Designing a minibinder against a Bacteriovorax response regulatory domain

The target is a response regulatory domain-containing protein from unclassified Bacteriovorax.

Target sequence: MASKIVLVDDDDKIAELSGQSLISKGYDVTIFTEPALAIEFILTHSDVDIIITDNIMPGINGQELIEKCYEERPDLKFILATGDDSSGIEISQYNNSVVIVPKPFKRKDLIDAIEAFK

Starting minibinder: MNFAEEFVEKLSKRLDDYILDVDEDDGIYEFIIRLPSNLSNWVYVYRNPEGIIWAIGPDGKKYLESKDIDEIIDKTVELLKQ

The predicted pose of the binder on its target:
């Protein structure tokens, strides 16, 4: 079964680039630029499997998004895209449900992370 | 000469030393360029199958969108040297 992916990045051009590059590989991707709307969608759509989120975003950041979604849906898998601050991120509480992908990354880095959850 | 070969040829005329990571798949090209003197100041260059090229800096900001490789090379060098 193809995984249903939610991709979250507050930069609308970067979100579209990342999302379309995965869609072109055949992934089922829904794109959000507002984390609050992404969380609402994730928690009302039980068929969502994987969340790709940027870390630094205004309002709700990627770590907060993961925390909110995991609390309600501990079956979800997350890819957290990070810049230079990845060494301070603690993910052991998520029982291997979170993978960090450091920037800069390419499409293959996202695909490798997605496929590693399978 | 494919796009990656042209990009490298043009970039090498402007920079004496740089680190390049390149992938091509499905008509999409992705480049990550760094200078050895400042590895954290990378530039990401993406070219889609339609020939639109983007230059993106370490802050995730799109600094240029163009179909003209020379404009992209100019911007890449500018960003790497800031």
């Amino acid at each position: 079964m193809a995984s249903k992916i939610v991709l979250v990045d507050d930069d609308d051009k970067i979100a579209e680039l990342s999302g379309q590059s995965l869609i072109s590989k055949g992934y089922d991707v829904t794109i959000f630029t507002e984390p609050a709307l992404a969380i609402e969608f994730i928690l009302t759509h039980s068929d969502v499997d994987i969340i790709i989120t940027d870390n630094i975003m205004p309002g709700i950041n990627g770590q907060e998004l993961i925390e909110k979604c995991y609390e309600e849906r501990p079956d979800l898998k997350f890819i957290l895209a990070t810049g230079d601050d990845s060494s301070g991120i603690e993910i052991s509480q998520y029982n291997n449900s979170v993978v960090i992908v450091p920037k800069p990354f390419k499409r293959k880095d996202l695909i490798d992370a997605i496929e590693a959850f399978k | 000469m494919n796009f990656a070969e042209e990009f490298v040829e043009k970039l090498s005329k402007r920079l004496d030393d740089y680190i390049l990571d390149v992938d091509e798949d499905d008509g999409i090209y992705e480049f990550i360029i760094r200078l050895p003197s400042n590895l954290s100041n990378w530039v990401y260059v993406y070219r889609n199958p339609e020939g639109i090229i983007w230059a993106i800096g370490p802050d995730g900001k799109k600094y240029l969108e163009s179909k003209d490789i020379d404009e992209i090379i100019d911007k890449t060098v500018e960003l790497l040297k800031q």

All structures and binding outcomes here are computed predictions, and none has been checked by experiment.

Round 1. The first mutation is P to V at position 58, in a binder loop where the proline has no lasting contact with the target. The predicted interaction suffers, so the starting design remains the running best. The valine makes no lasting contact either, and the interface offers no explanation. Perhaps the proline helps set the shape of the loop.

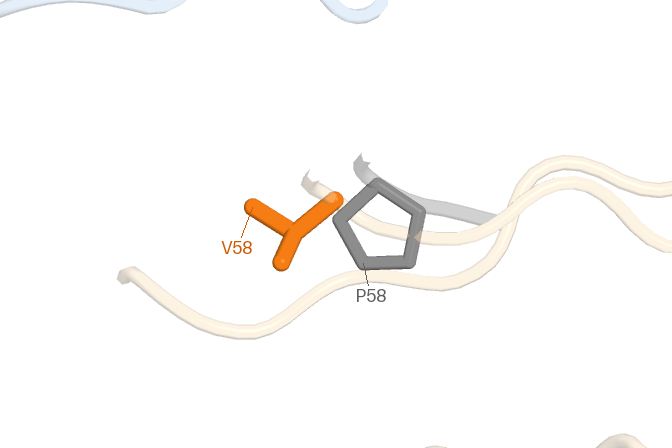
P to V at position 58, with the old side chain gray and the new one orange; target residues, blue in these close-ups, are too distant to appear here. Each close-up shows one of several predicted models, with close polar atoms joined by dashes; the text goes by what most predictions agree on, which may be fewer bonds.

Round 2. Next is Y to S at position 63, another loop residue with no regular partner on the target. Benchmarked against the running best, the variant ranks higher for predicted binding and replaces it. S63 grazes target K13, and binder Y46 now rests against target S21. A smaller side chain may let this edge of the binder settle closer to the target helix.

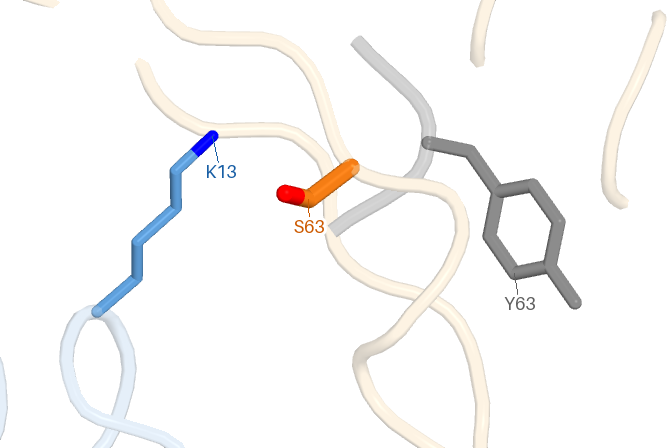
Y to S at position 63, beside target K13.

Round 3. W to L at position 42 changes a loop tryptophan that lies against target P104. Introduced into the running best, it produces a large loss in predicted binding and is dropped. The leucine still meets P104, but binder R34 loses its packing there. Prolines stack well on aromatic rings, and leucine is probably a poor substitute for that broad, flat face.

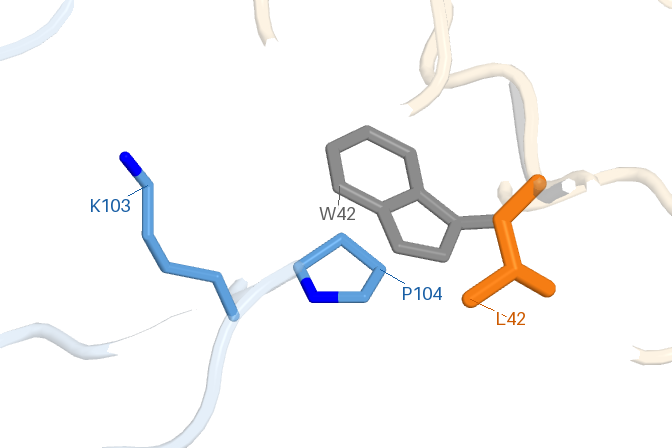
W to L at position 42, with target K103 and P104.

Round 4. W to Y at position 54 falls in the binder's fourth strand, where the tryptophan leans on target L17. Predicted affinity stays about the same, and the running best keeps W54. The tyrosine also packs against L17, which suggests that either ring can cover this leucine.

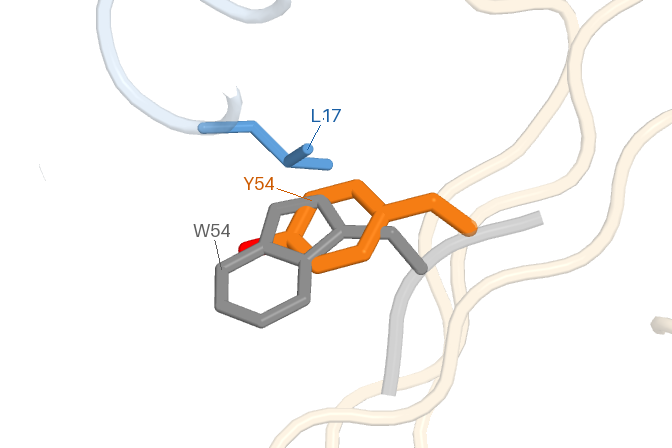
W to Y at position 54, next to target L17.

Round 5. V to F at position 22 enlarges a first-strand residue that only brushes target K106. The modelled interaction is essentially unaffected, and V22 stays. Phenylalanine makes the same marginal contact, so its extra bulk apparently finds nothing more to engage.

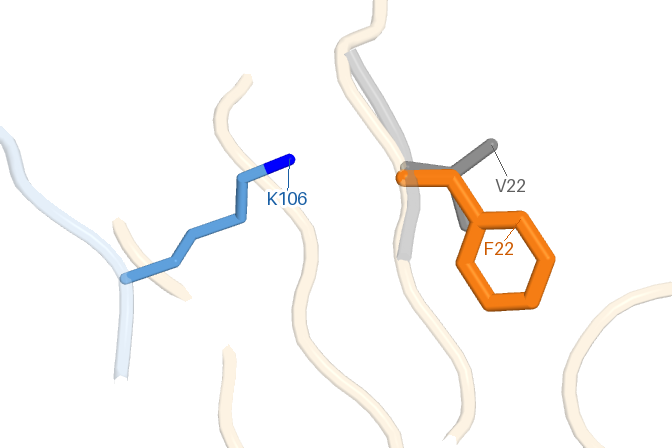
V to F at position 22, near target K106.

Round 6. Three mutations come together: N to S at position 2, in a loop, and L to Y at position 64 and E to D at position 65, both in the fifth strand. None of the old residues touches the target consistently. The variant ranks above the running best for predicted binding, and all three are carried forward. S2 makes no lasting contact and Y64 skims target K13, while D65 packs against that lysine and forms a salt bridge. Binder D59 also gains a salt bridge to target K103, though it comes near the like charge of target D54. The new ion pairs are a plausible reason, but no single mutation can be credited.

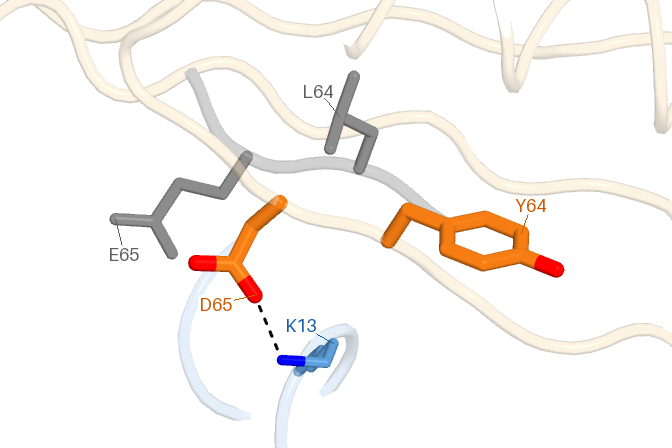
E to D at position 65 and L to Y at position 64, with target K13.

Round 7. S to I at position 63 replaces a serine that now hydrogen-bonds to target D11 and sits against target K13. The mutation produces a loss in computed binding and is not kept. Isoleucine retains the K13 contact but has no hydroxyl for D11, and binder D59 loses both its bridge to target K103 and its proximity to target D54. Together with round 2, this suggests that the site suits a small polar residue.

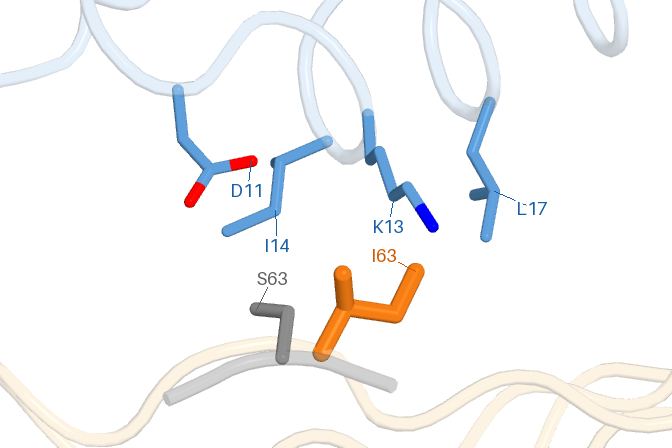
S to I at position 63, among target D11, K13, I14 and L17.

Round 8. E to D at position 30 shortens a second-strand glutamate that lies along target K106 and R107 and hydrogen-bonds to the R107 backbone. Predicted affinity goes down sharply, so E30 stays. Aspartate keeps the hydrogen bond and the K106 contact but no longer packs against R107, and binder D26 loses its salt bridge to that arginine. New R107 contacts from binder D25 and I28 do not compensate. The longer side chain probably reaches the backbone without disturbing its neighbours.

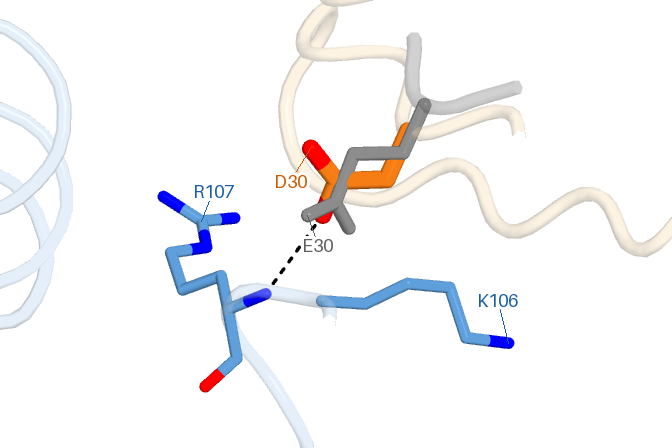
E to D at position 30, with target K106 and R107.

Round 9. D to N at position 26 alters a loop aspartate that forms salt bridges with target K25 and R107. The predicted interaction suffers, and the mutation is set aside. Asparagine has only a glancing contact with K25, although binder Y46 gains a hydrogen bond to target S21. Since the two side chains are nearly the same size, the missing charge is the likely cause.

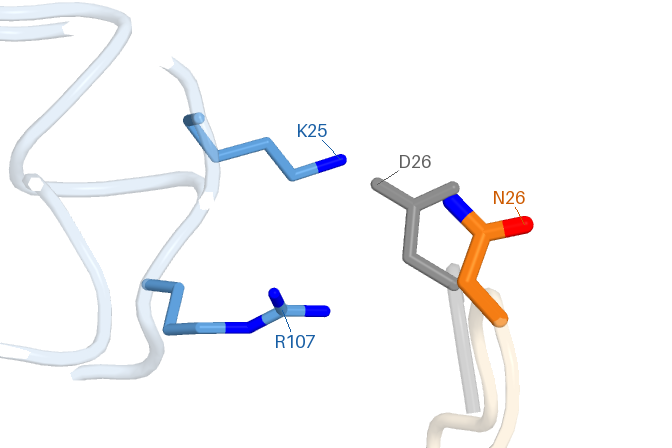
D to N at position 26, near target K25 and R107.

Round 10. This round combines D to W at position 26, R to M at position 34 and W to F at position 54. Beforehand, D26 pairs with target K25 and R107, R34 in the second strand just reaches target P104, and W54 covers target K13 and L17. Benchmarked against the running best, the variant ranks far lower for predicted binding and is discarded. It cannot be placed reliably on the target, so there are no new contacts to read. Losing the charge at 26 probably contributes, as in round 9, but the three effects cannot be separated.

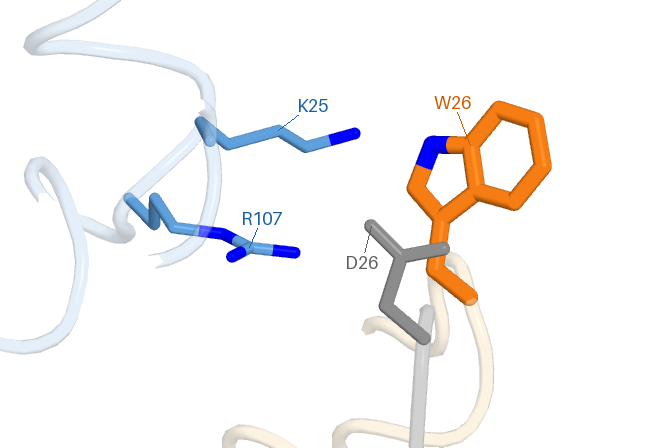
D to W at position 26, with the variant overlaid on the earlier design's pose beside target K25 and R107.

Round 11. Here the mutations are V to Y at position 22, W to H at position 54 and S to Q at position 63. V22 brushes target K106, W54 lies over target K13 and L17, and S63 engages target D11 and K13. Introduced together, they produce a large loss in predicted binding, and none is kept. Y22 remains marginal, H54 holds L17 and Q63 still hydrogen-bonds to D11, but the last two both give up K13. Binder Y44 also loses target K106, and binder D59 loses target K103. Poorer packing around K13 may matter, though the blame cannot be assigned to one mutation.

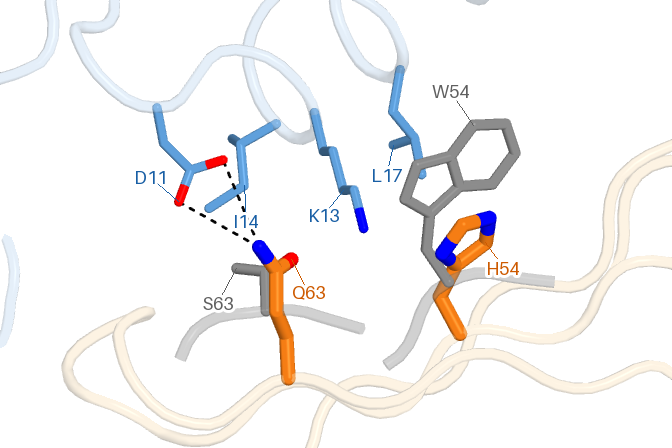
S to Q at position 63 and W to H at position 54, with target D11, K13, I14 and L17.

Round 12. D to E at position 21 lengthens a first-strand aspartate that forms a salt bridge with target K106. Predicted affinity goes down, and D21 is retained. Glutamate makes the same bridge, but binder D59 no longer pairs with target K103 or sits near target D54. The local contact does not explain the loss; accommodating the longer side chain may nudge the binder.

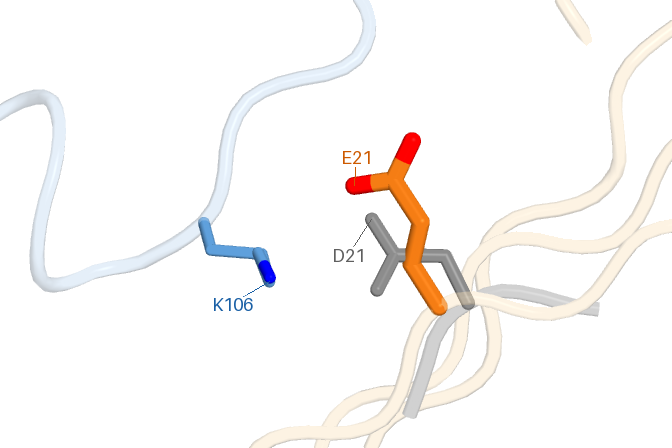
D to E at position 21, beside target K106.

Round 13. W to Y at position 54 returns, now in a design carrying the round 6 mutations, where the tryptophan contacts both target K13 and L17. The predicted interaction benefits, and this variant becomes the running best. Tyrosine packs against the same residues, so the contacts alone do not account for the gain. Given the neutral result in round 4, the smaller ring may fit better once binder D65 also engages K13. A neutral mutation can be worth retesting after its surroundings change.

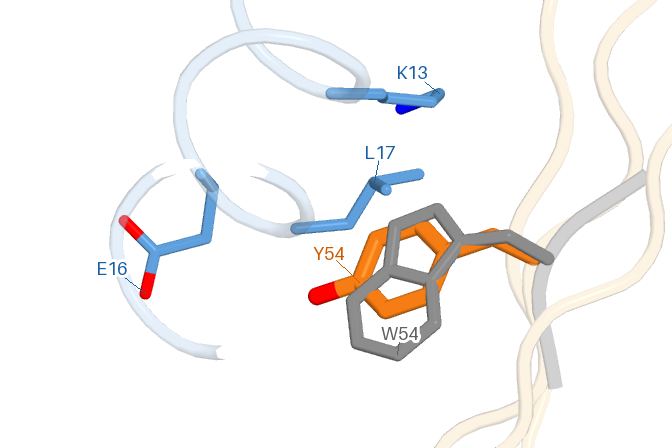
W to Y at position 54, with target K13, E16 and L17.

Round 14. Y to R at position 54 puts a positive charge in place of the ring lying on target K13 and L17. Against the running best, the variant ranks far lower for predicted binding, so Y54 stays. The binder shifts, and the arginine forms a salt bridge with target D11, leaves L17 and packs against the similarly charged K13. Binder K61 picks up target D10, but binder Y44 and Y46 come away from target K106 and S21, respectively. The new salt bridges apparently cannot offset the repulsion and lost packing.

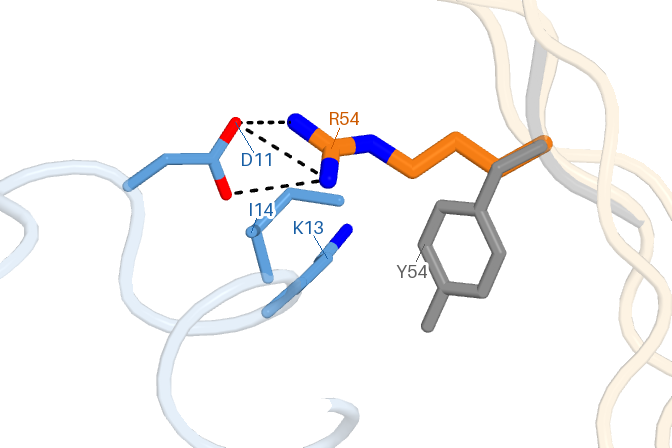
Y to R at position 54, with the old binder overlaid on the new pose near target D11, K13 and I14.

Round 15. D to Y at position 25 replaces a first-strand aspartate that pairs with target K25 and R107. The mutation produces a large loss in modelled binding and is dropped. Tyrosine lies against R107 but makes neither salt bridge. Binder D26 also loses target K25, and binder Y44 and Y46 again lose target K106 and S21. The aspartate seems to help hold a wider part of the sheet in position.

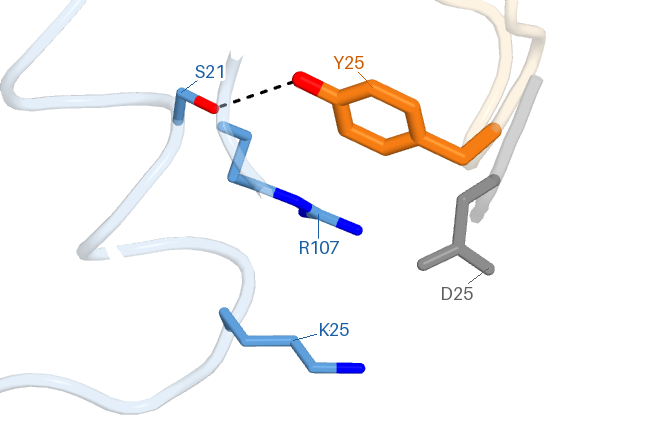
D to Y at position 25, with target S21, K25 and R107.

Round 16. Y to H at position 44 changes a third-strand tyrosine that spans target L17 and K106. Predicted affinity falls steeply, and Y44 is kept. Histidine trades that packing for a hydrogen bond to the backbone of target F105, and binder Y46 loses target S21. The smaller, more polar ring probably cannot fill the space between the target's helix and loop.

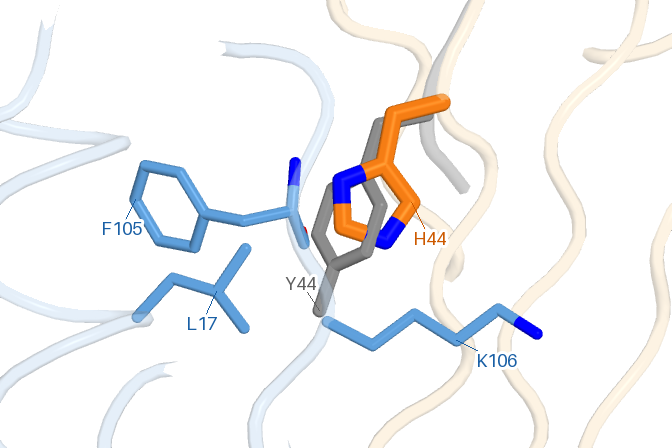
Y to H at position 44, among target L17, F105 and K106.

Round 17. D to E at position 21, D to K at position 23 and Y to R at position 44 all involve neighbours of target K106. Both first-strand aspartates form salt bridges with it, D23 and Y44 pack against it, and Y44 also meets target L17. The predicted interaction suffers badly, and the running best is unchanged. No trustworthy arrangement of the complex emerges. Two new positive charges beside a lysine would be expected to repel it, but neither is tested alone, and E21 was already unfavorable in round 12.

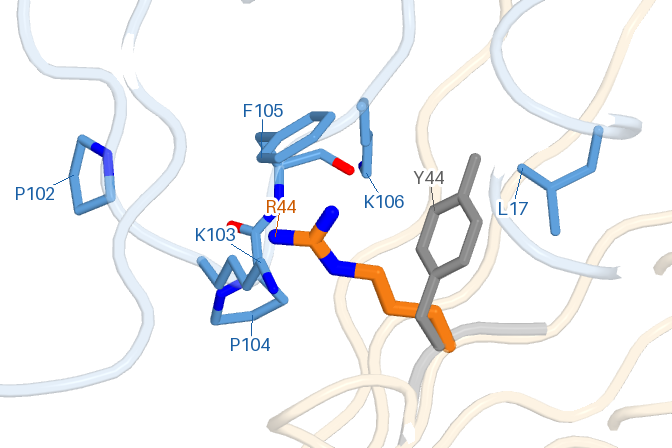
Y to R at position 44, with the variant overlaid on the earlier design's pose near target L17 and P102 through K106.

Round 18. I to L at position 28 changes the branching of a second-strand residue that lightly touches target S24 and R107. Benchmarked against the running best, the variant ranks far lower for predicted binding and is not adopted. Leucine grazes only R107. Binder D26 loses its bridge to that arginine, and binder Y44 and Y46 lose target K106 and S21. The residue's own slight contacts hardly explain so large an effect; the beta-branched isoleucine may support the strand and position its neighbours.

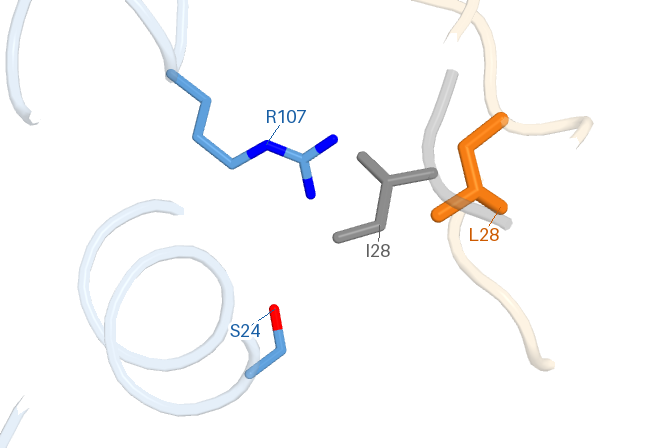
I to L at position 28, near target S24 and R107.

The best design overall comes from round 13. It carries N to S at position 2, W to Y at position 54, Y to S at position 63, L to Y at position 64 and E to D at position 65. It ranks far above the start for predicted binding, and its interface is modelled with confidence.

Final sequence: MSFAEEFVEKLSKRLDDYILDVDEDDGIYEFIIRLPSNLSNWVYVYRNPEGIIYAIGPDGKKSYDSKDIDEIIDKTVELLKQ

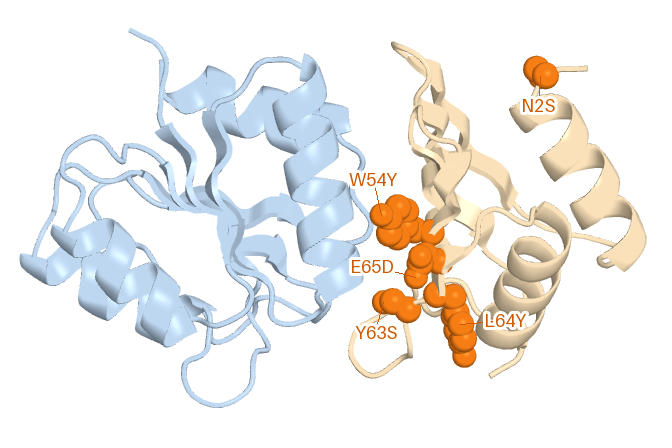
The whole final complex, with the target pale blue, the binder pale orange and the side chains that differ from the start as orange spheres.

For this target, the predictions favor a binder that surrounds aromatic packing with acidic side chains. Binder D21 and D23 pair with target K106, binder D25 and D26 with target K25 and R107, binder D59 with target K103, and binder D65 with target K13, while binder E30 reaches the backbone of target R107. Length matters as well as charge: aspartate is preferred at 21 and glutamate at 30.

The packing centres on target L17, covered by binder Y44, Y46, Y54 and I56, and on target P104, covered by binder I32 and W42. Among the residues tried in the binder, the predictions favor tryptophan at 42, tyrosine at 44 and 54, isoleucine at 28, proline at 58, and a small serine at 63 that can hydrogen-bond to target D11. They argue against removing the acids at 25 and 26, putting bulky residues at 63, placing positive charges beside target K13 or, less certainly, K106, and giving up aromatic packing for an isolated hydrogen bond or salt bridge.